# Shaping a minibinder against ribosomal protein uL10

The target is uL10, a protein of the bacterial large ribosomal subunit. The site spans two of its helices and the neighbouring strands and loops, and the binder is a helical protein of 76 residues. Nothing here is measured: every structure and outcome is a computed prediction.

Target sequence: MNRTEKRQLVEELHREFEGSLHAVLVDFRGLSVPAVTEFRRKVRAAGSRYRVVKNSLALRAAKGTPLEKLSPSFDGVTGIAYTGEDPVALAKVLMDFARENPALSVKAGVVAGSQVLDAEGVKALSATPALPELRARLLGLLQAPATQLVRLLATPGNQLARVLRAQQDKLEGK

Starting binder: MSKKELLRRLMEIYREAKRGNPKEAMEEFIDVVEEYFKENGIEGVEEFKKLMRKIEDPKYITEDMLDTIFYLEANY

Modelled complex:
């Protein structure tokens, strides 16, 4: 790949990373060619994007974007999964694939543009109920004691904080 | 063929795909990967071919080509 092609790729990736609030880095060493190809398809089907690039190009593209916070994790063999939409769906597809393909491992992630997660944080995110399910559980709190709100606060990620703030505003406005 | 020659040929096919006909270039890409896998006893080529042929959107064809080139460089 020549210098012009490298610059064009960096510019393209930068535009995509600017639009992405959520990203997860994976190590794909040891995955077979068909396994990596199927992984890309599954990430895409979940509404996310997946790219493999040299770390030097990825670091250049990540500057000024949420993925810049993951700079220390761009080492060795790295794949980049990213989205501007549903971070829970992304985490779920990654964890489901890693369970069936142990050669894939999660390195780190960033959610809501700012919150850095390690591999266990991404795994916890994958166990988070989807936003419709969270709304259903919050509606159930109208019939439950305050102790159930404490359990919801243990759910990780800025997605939960946004939902809880919106619901608290509604409850307080009664 | 050597790994260096594989990556050079695949990169040329990727450039052809970007300039014109991604689907036709994809078949040439698959053929070169198959040649390398058979020469080196690497399994999985038939499944790889099926998965690549499922890509309908031309922009994803070129992205998957480039990702595969980087994957092969890193793993082989």
């Amino acid at each position: 790949m020549n210098r012009t092609e490298k610059r064009q790729l960096v510019e393209e990736l930068h535009r995509e990373f600017e639009g992405s609030l959520h990203a997860v880095l994976v190590d794909f060493r040891g995955l077979s060619v068909p396994a990596v190809t199927e992984f890309r398809r599954k990430v895409r089907a979940a509404g996310s994007r997946y790219r493999v690039v040299k770390n030097s190009l990825a670091l250049r593209a990540a500057k000024g974007t949420p993925l810049e916070k993951l700079s220390p994790s761009f080492d060795g063999v790295t794949g980049i999964a990213y989205t501007g939409e549903d971070p829970v769906a992304l985490a779920k597809v990654l964890m489901d694939f890693a369970r069936e393909n142990p050669a894939l491992s999660v390195k780190a992630g960033v959610v809501a543009g700012s919150q850095v997660l390690d591999a266990e944080g991404v795994k916890a995110l994958s166990a988070t109920p989807a936003l419709p399910e969270l709304r259903a559980r919050l509606l159930g709190l109208l019939q439950a004691p305050a102790t159930q709100l404490v359990r919801l606060l243990a759910t990780p990620g800025n997605q939960l904080a946004r939902v809880l703030r919106a619901q608290q505003d509604k409850l307080e406005g009664k | 063929m050597s790994k260096k020659e594989l990556l050079r040929r695949l990169m040329e096919i990727y450039r052809e795909a970007k300039r014109g006909n991604p689907k036709e270039a994809m078949e040439e890409f698959i053929d070169v990967v198959e040649e390398y896998f058979k020469e080196n006893g690497i399994e999985g080529v038939e499944e790889f071919k099926k998965l690549m042929r499922k890509i309908e959107d031309p922009k994803y064809i070129t992205e998957d080509m480039l990702d595969t080139i980087f994957y092969l460089e890193a793993n082989y």

Each step mutates the template, meaning the best design so far, and is compared with it.

## Helix 4 and the target's strand edge

How does D67P alter the way the binder recognises the target? Predicted recognition worsens greatly, and the mutation is dropped. Asp67, in binder helix 4, forms a salt bridge with target Arg51 and a hydrogen bond to the backbone of Val52. With proline, no reliable bound structure emerges. Proline cannot make those bonds and probably distorts the helix too.

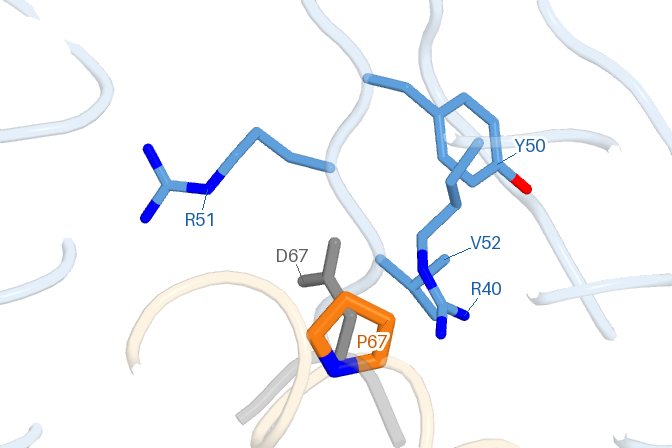
D67P near target Arg40, Arg51 and Val52, with the old side chain in gray, the new one in orange and target residues in blue. The close-ups each come from a single predicted structure, whose polar contacts are dashed; the text follows the consensus of the predictions, so the two can differ.

How would you characterise the outcome of F70E? Predicted binding is essentially unchanged, so the template stays. Phe70, also in helix 4, covers target Met1, Leu9, Val52, Val53 and Lys54. Glutamate keeps only the Val52 packing but pairs with Lys54, which may offset the lost hydrophobic contact.

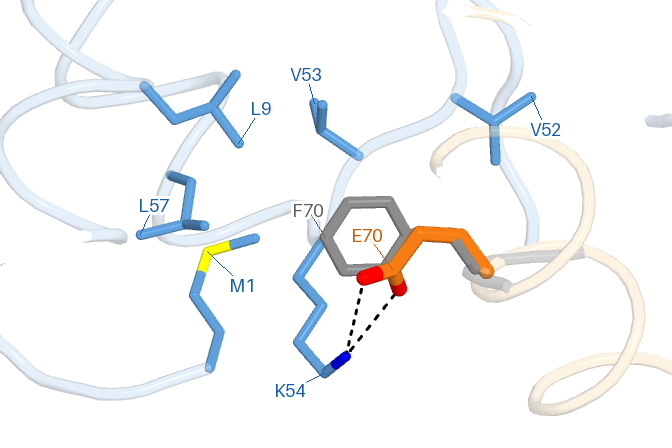
F70E beside target Met1, Leu9, Val52, Val53 and Lys54.

## The surfaces around target Val33 and Val52

Would you expect F48W to help the binder engage the target? Yes, it is predicted to help, and this variant becomes the template. In binder helix 3, Phe48 reaches only target Val33, whereas tryptophan also lies against Pro34 and Thr37. The larger ring probably covers this stretch of target helix more fully. Binder Ala74 also gains contact with target Val77.

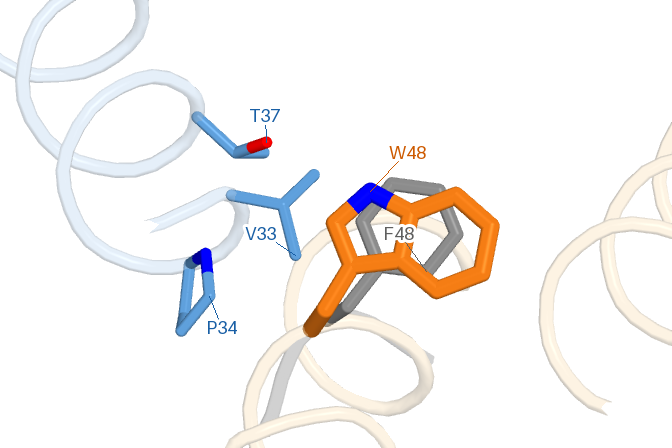
F48W beside target Val33, Pro34 and Thr37.

Do F37Q, F70Q and E73G together reduce the binder's hold? Yes, the modelled hold is much weaker, and they are discarded. Binder position 37, in helix 2, loses target Val33. Gln70 keeps only Val52, and Gly73 gives up the salt bridge to target Lys54. Unlike in F70E, no new charge pair compensates, and glycine may loosen the helix, but the blame cannot be assigned to one mutation.

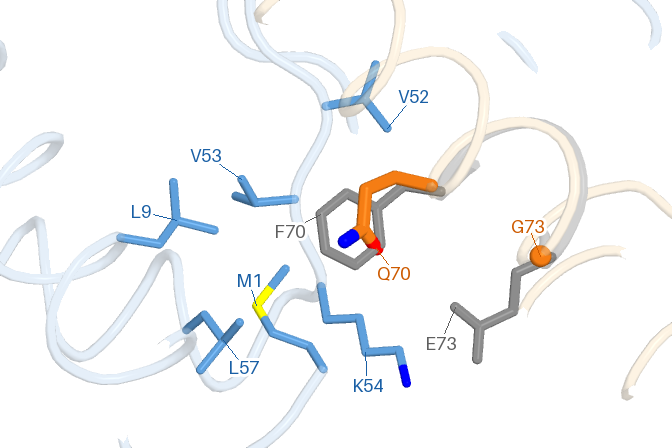
F70Q and E73G near target Leu9, Val52, Val53 and Lys54.

Is Y71E a help, a hindrance or neither? Neither, by prediction, so it is not adopted. Tyr71, in binder helix 4, rests on target Phe28, Leu31, Val33 and Val36, and hydrogen-bonds to the backbone of Leu31 and Val33. Glutamate gives up those bonds, touches Phe28, Val36 and Val52, and forms a salt bridge with Arg40. The exchange appears roughly even.

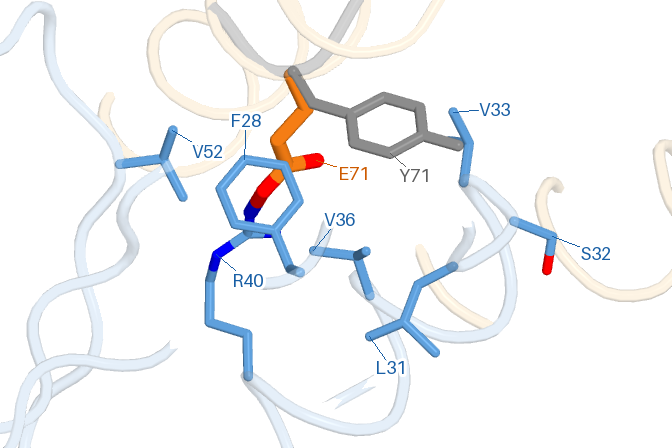
Y71E among target Phe28, Leu31, Val33, Val36, Arg40 and Val52.

Is the variant with M52F, Y60E and Y71F a tighter or looser binder? Its predicted affinity about matches the template's, and the template stays. Binder Phe71 retains the hydrophobic packing without tyrosine's hydrogen bonds, suggesting that they are dispensable. Glu60, in helix 4, adds a salt bridge to target Arg44, but binder Asp64 loses its own. Position 52, in helix 3, goes from grazing target Thr37 to no lasting contact.

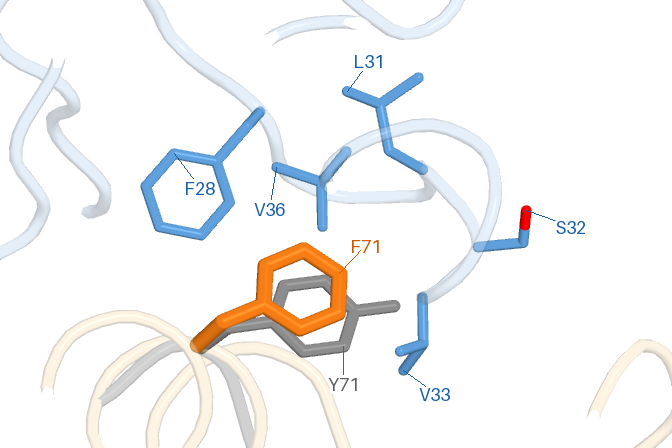
Y71F among target Phe28, Leu31, Ser32, Val33 and Val36.

## The middle and end of helix 4

How does D67Q affect recognition? Predicted recognition is about the same, so aspartate remains. Glutamine loses the salt bridge to target Arg51 but still packs there and keeps the hydrogen bond to the Val52 backbone. That bond may matter more than the negative charge.

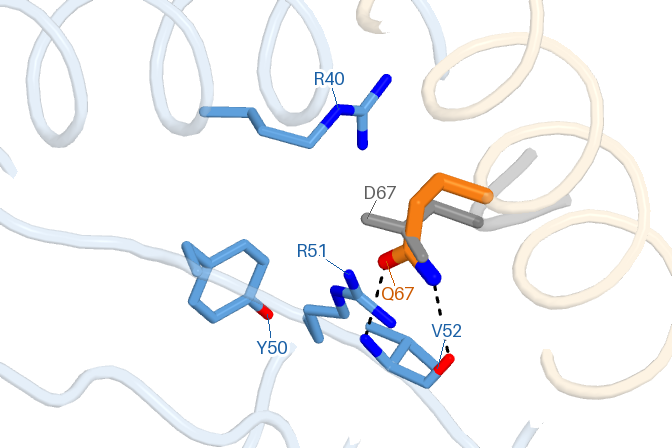
D67Q near target Arg40, Arg51 and Val52.

What is the outcome of combining I30M, Y71E and N75M? Predicted binding improves, and all three enter the template. Binder Glu71 again pairs with target Arg40. Near the end of helix 4, Asn75 only brushes the target, whereas methionine settles against Phe28, Ser32, Val33 and Val36, partly covering the surface that tyrosine leaves. Binder position 30, in helix 2, makes no lasting contact either way. Since Y71E alone is neutral, Met75 is a plausible contributor, though no step isolates it.

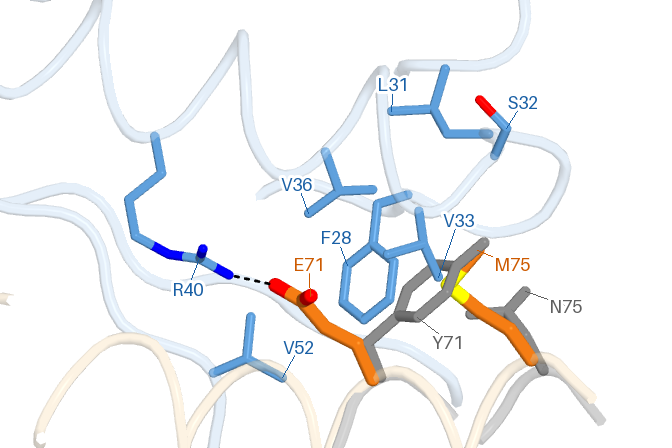
Y71E and N75M near target Phe28, Ser32, Val33, Val36 and Arg40.

Should M11N, D67E and L72T help engagement? No, they are predicted to hinder it severely and are set aside. In the template, binder Met11 in helix 1 touches target Met1, Leu72 grazes Val33, and Asp67 bonds to Arg40, Arg51 and Val52. The variant has no dependable bound pose, so its contacts cannot explain the result. Glutamate may be a poor fit at 67, or the other mutations may weaken the binder's own packing.

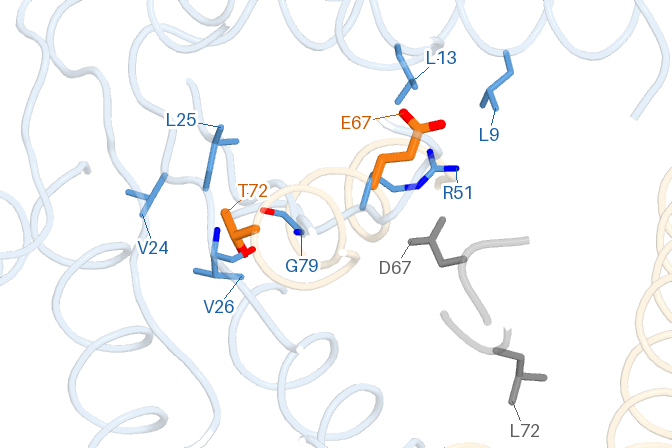
D67E and L72T laid onto the template's pose, with target Leu9, Leu13, Val24, Leu25, Val26 and Arg51.

## The flanks of the interface

Does K54E reduce the binder's hold? No, the computed hold is about the same, and the template is retained. Binder Lys54, in helix 3, sits near the like-charged target Arg41, and glutamate turns that pairing into a salt bridge. Water may screen these charges enough that the swap matters little.

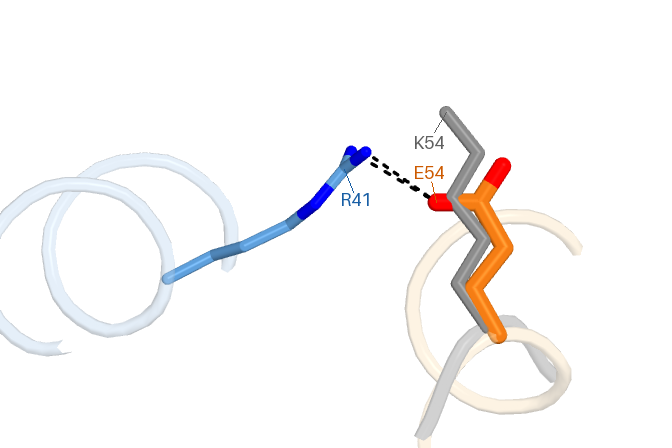
K54E beside target Arg41.

What is the verdict on L66W? It is a predicted hindrance, so leucine stays. Both side chains, in binder helix 4, contact target Leu9, so the larger ring gains no new partner. Binder Phe70 also loses Leu9, although F70E tolerates that loss. The contacts leave the result largely unexplained, and crowding is one possibility.

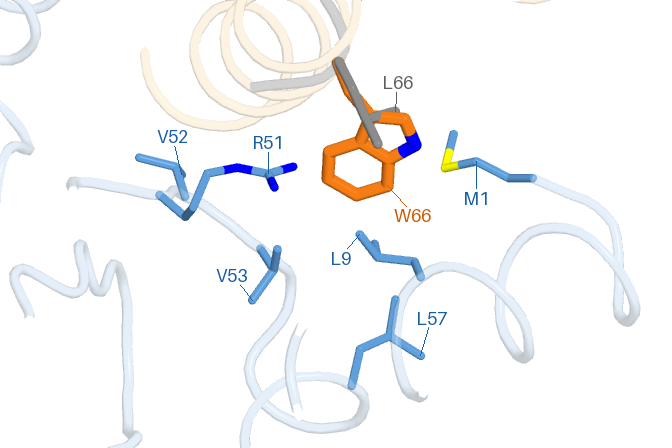
L66W near target Met1, Leu9, Arg51, Val53 and Leu57.

Do W48F, Y60E and T62I make a tighter or looser binder? Neither, in the prediction, and the template stands. Binder Phe48 keeps target Val33 and Thr37 but loses Pro34 and the hydrogen bond that tryptophan makes to Thr37 in this template. Glu60 gains a salt bridge with target Arg44, while position 62, in helix 4, stays clear of the target. The gain may mask the loss, or tryptophan may matter less in this background.

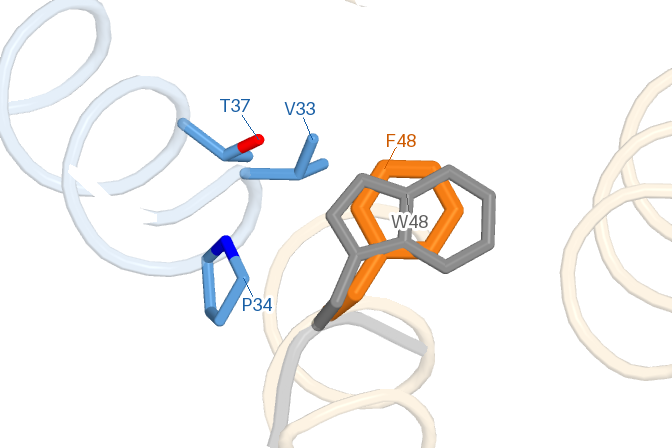
W48F beside target Val33, Pro34 and Thr37.

## Along the binding face of helix 4

How do F37M, E63D and E71Q alter recognition? Predicted recognition barely changes, and none is kept. Binder Met37 still touches target Val33, and Asp63, in helix 4, preserves the salt bridges to Arg49 and Arg51. Gln71 loses the pairing with target Arg40, and Met75 loses much of its packing. A new salt bridge from binder Lys59 to target Glu12 may partly compensate.

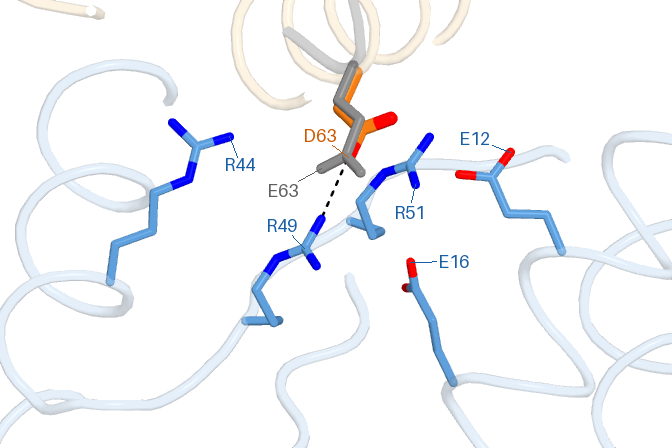
E63D among target Glu12, Glu16, Arg44, Arg49 and Arg51.

How would you describe binding with L51Q, E63W and D67E? Predicted binding is badly impaired, and the variant is dropped. In helix 3, binder Gln51 hydrogen-bonds to the backbone of target Glu38 but loses leucine's packing on Pro34 and Arg41. Trp63 contacts target Glu12 and Glu16 at the cost of the salt bridges to Arg49 and Arg51. Glu67 still pairs with target Arg40 and Arg51 but loses the Val52 backbone bond. This fits the idea that the bond matters, though any of these mutations could be responsible.

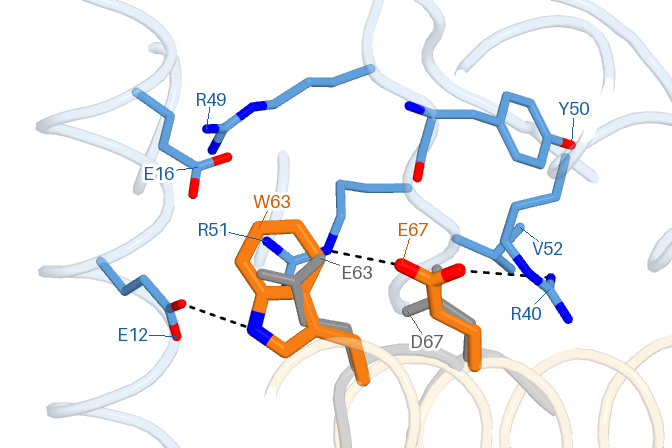
D67E and E63W near target Glu12, Glu16, Arg40, Arg49, Arg51 and Val52.

Would E71F help the binder engage the target? No, predicted engagement seems unaffected, so glutamate remains. Phenylalanine gives up the salt bridge to target Arg40 and covers Phe28, Leu31, Ser32, Val33 and Val36. Binder Met75 meanwhile loses the last three of these, suggesting that positions 71 and 75 compete for the same surface.

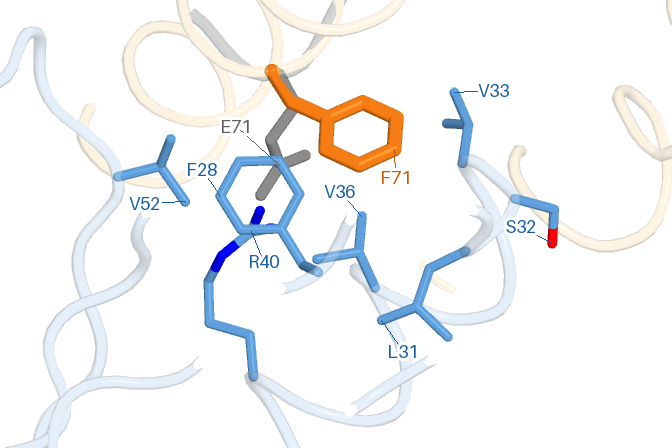
E71F among target Phe28, Leu31, Ser32, Val33, Val36 and Arg40.

Do R15A, E47D and F70Y weaken the hold? No, the modelled hold is about the same, and the template is unchanged. Binder Ala15, in helix 1, loses the salt bridge to target Glu5, and Asp47, in helix 3, no longer reaches Pro34. Tyr70 keeps target Val52, Val53 and Lys54 but not Leu9. The lost contacts may be minor, or offset by new ones such as a hydrogen bond from binder Tyr76 to the target Val33 backbone.

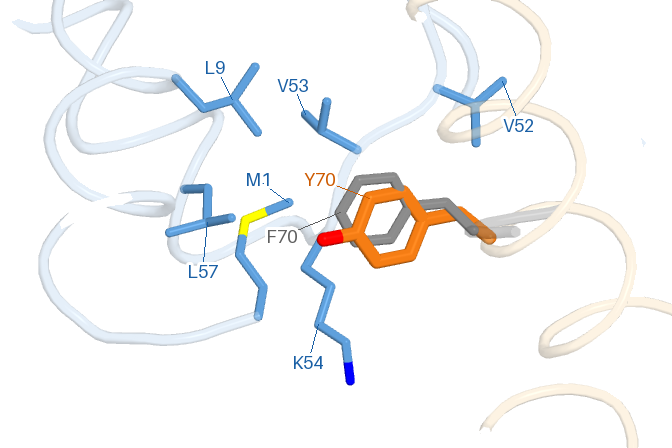
F70Y near target Leu9, Val52, Val53 and Lys54.

## The whole interface

The best design carries I30M, F48W, Y71E and N75M. It is predicted to bind far better than the starting binder, with a confidently modelled interface.

Final binder: MSKKELLRRLMEIYREAKRGNPKEAMEEFMDVVEEYFKENGIEGVEEWKKLMRKIEDPKYITEDMLDTIFELEAMY

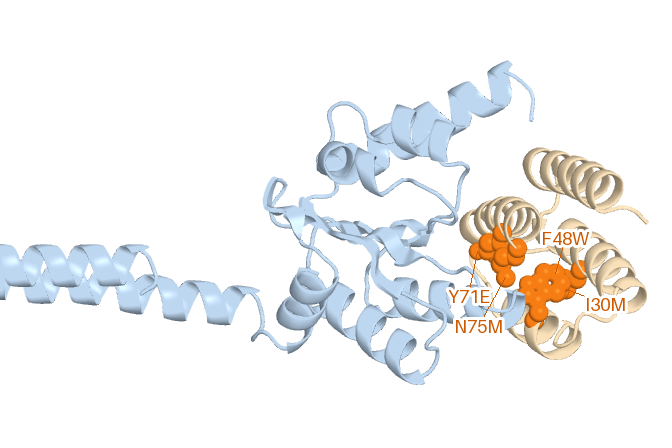
The final complex, with the target pale blue, the binder pale orange and the side chains that differ from the start as orange spheres.

The predictions favor hydrophobic cover for target Phe28, Val33, Pro34, Val36 and Thr37, supplied here by binder Trp48, Leu51 and Met75. Binder position 71 can either help cover that patch with an aromatic ring or pair with target Arg40 as glutamate. Position 70 accepts an aromatic ring or a glutamate that reaches target Lys54.

Facing the target's arginines, the predictions favor keeping acidic residues at binder positions 63 and 64, although extra salt bridges from 54 or 60 bring no clear gain. Position 67 appears to need a side chain that hydrogen-bonds to the target Val52 backbone, as aspartate and glutamine do.

The predictions argue against proline at binder position 67, tryptophan at 66, and removing several hydrophobic and charged contacts at once. Glutamate at 67 is also suspect, though it is only tried alongside other mutations.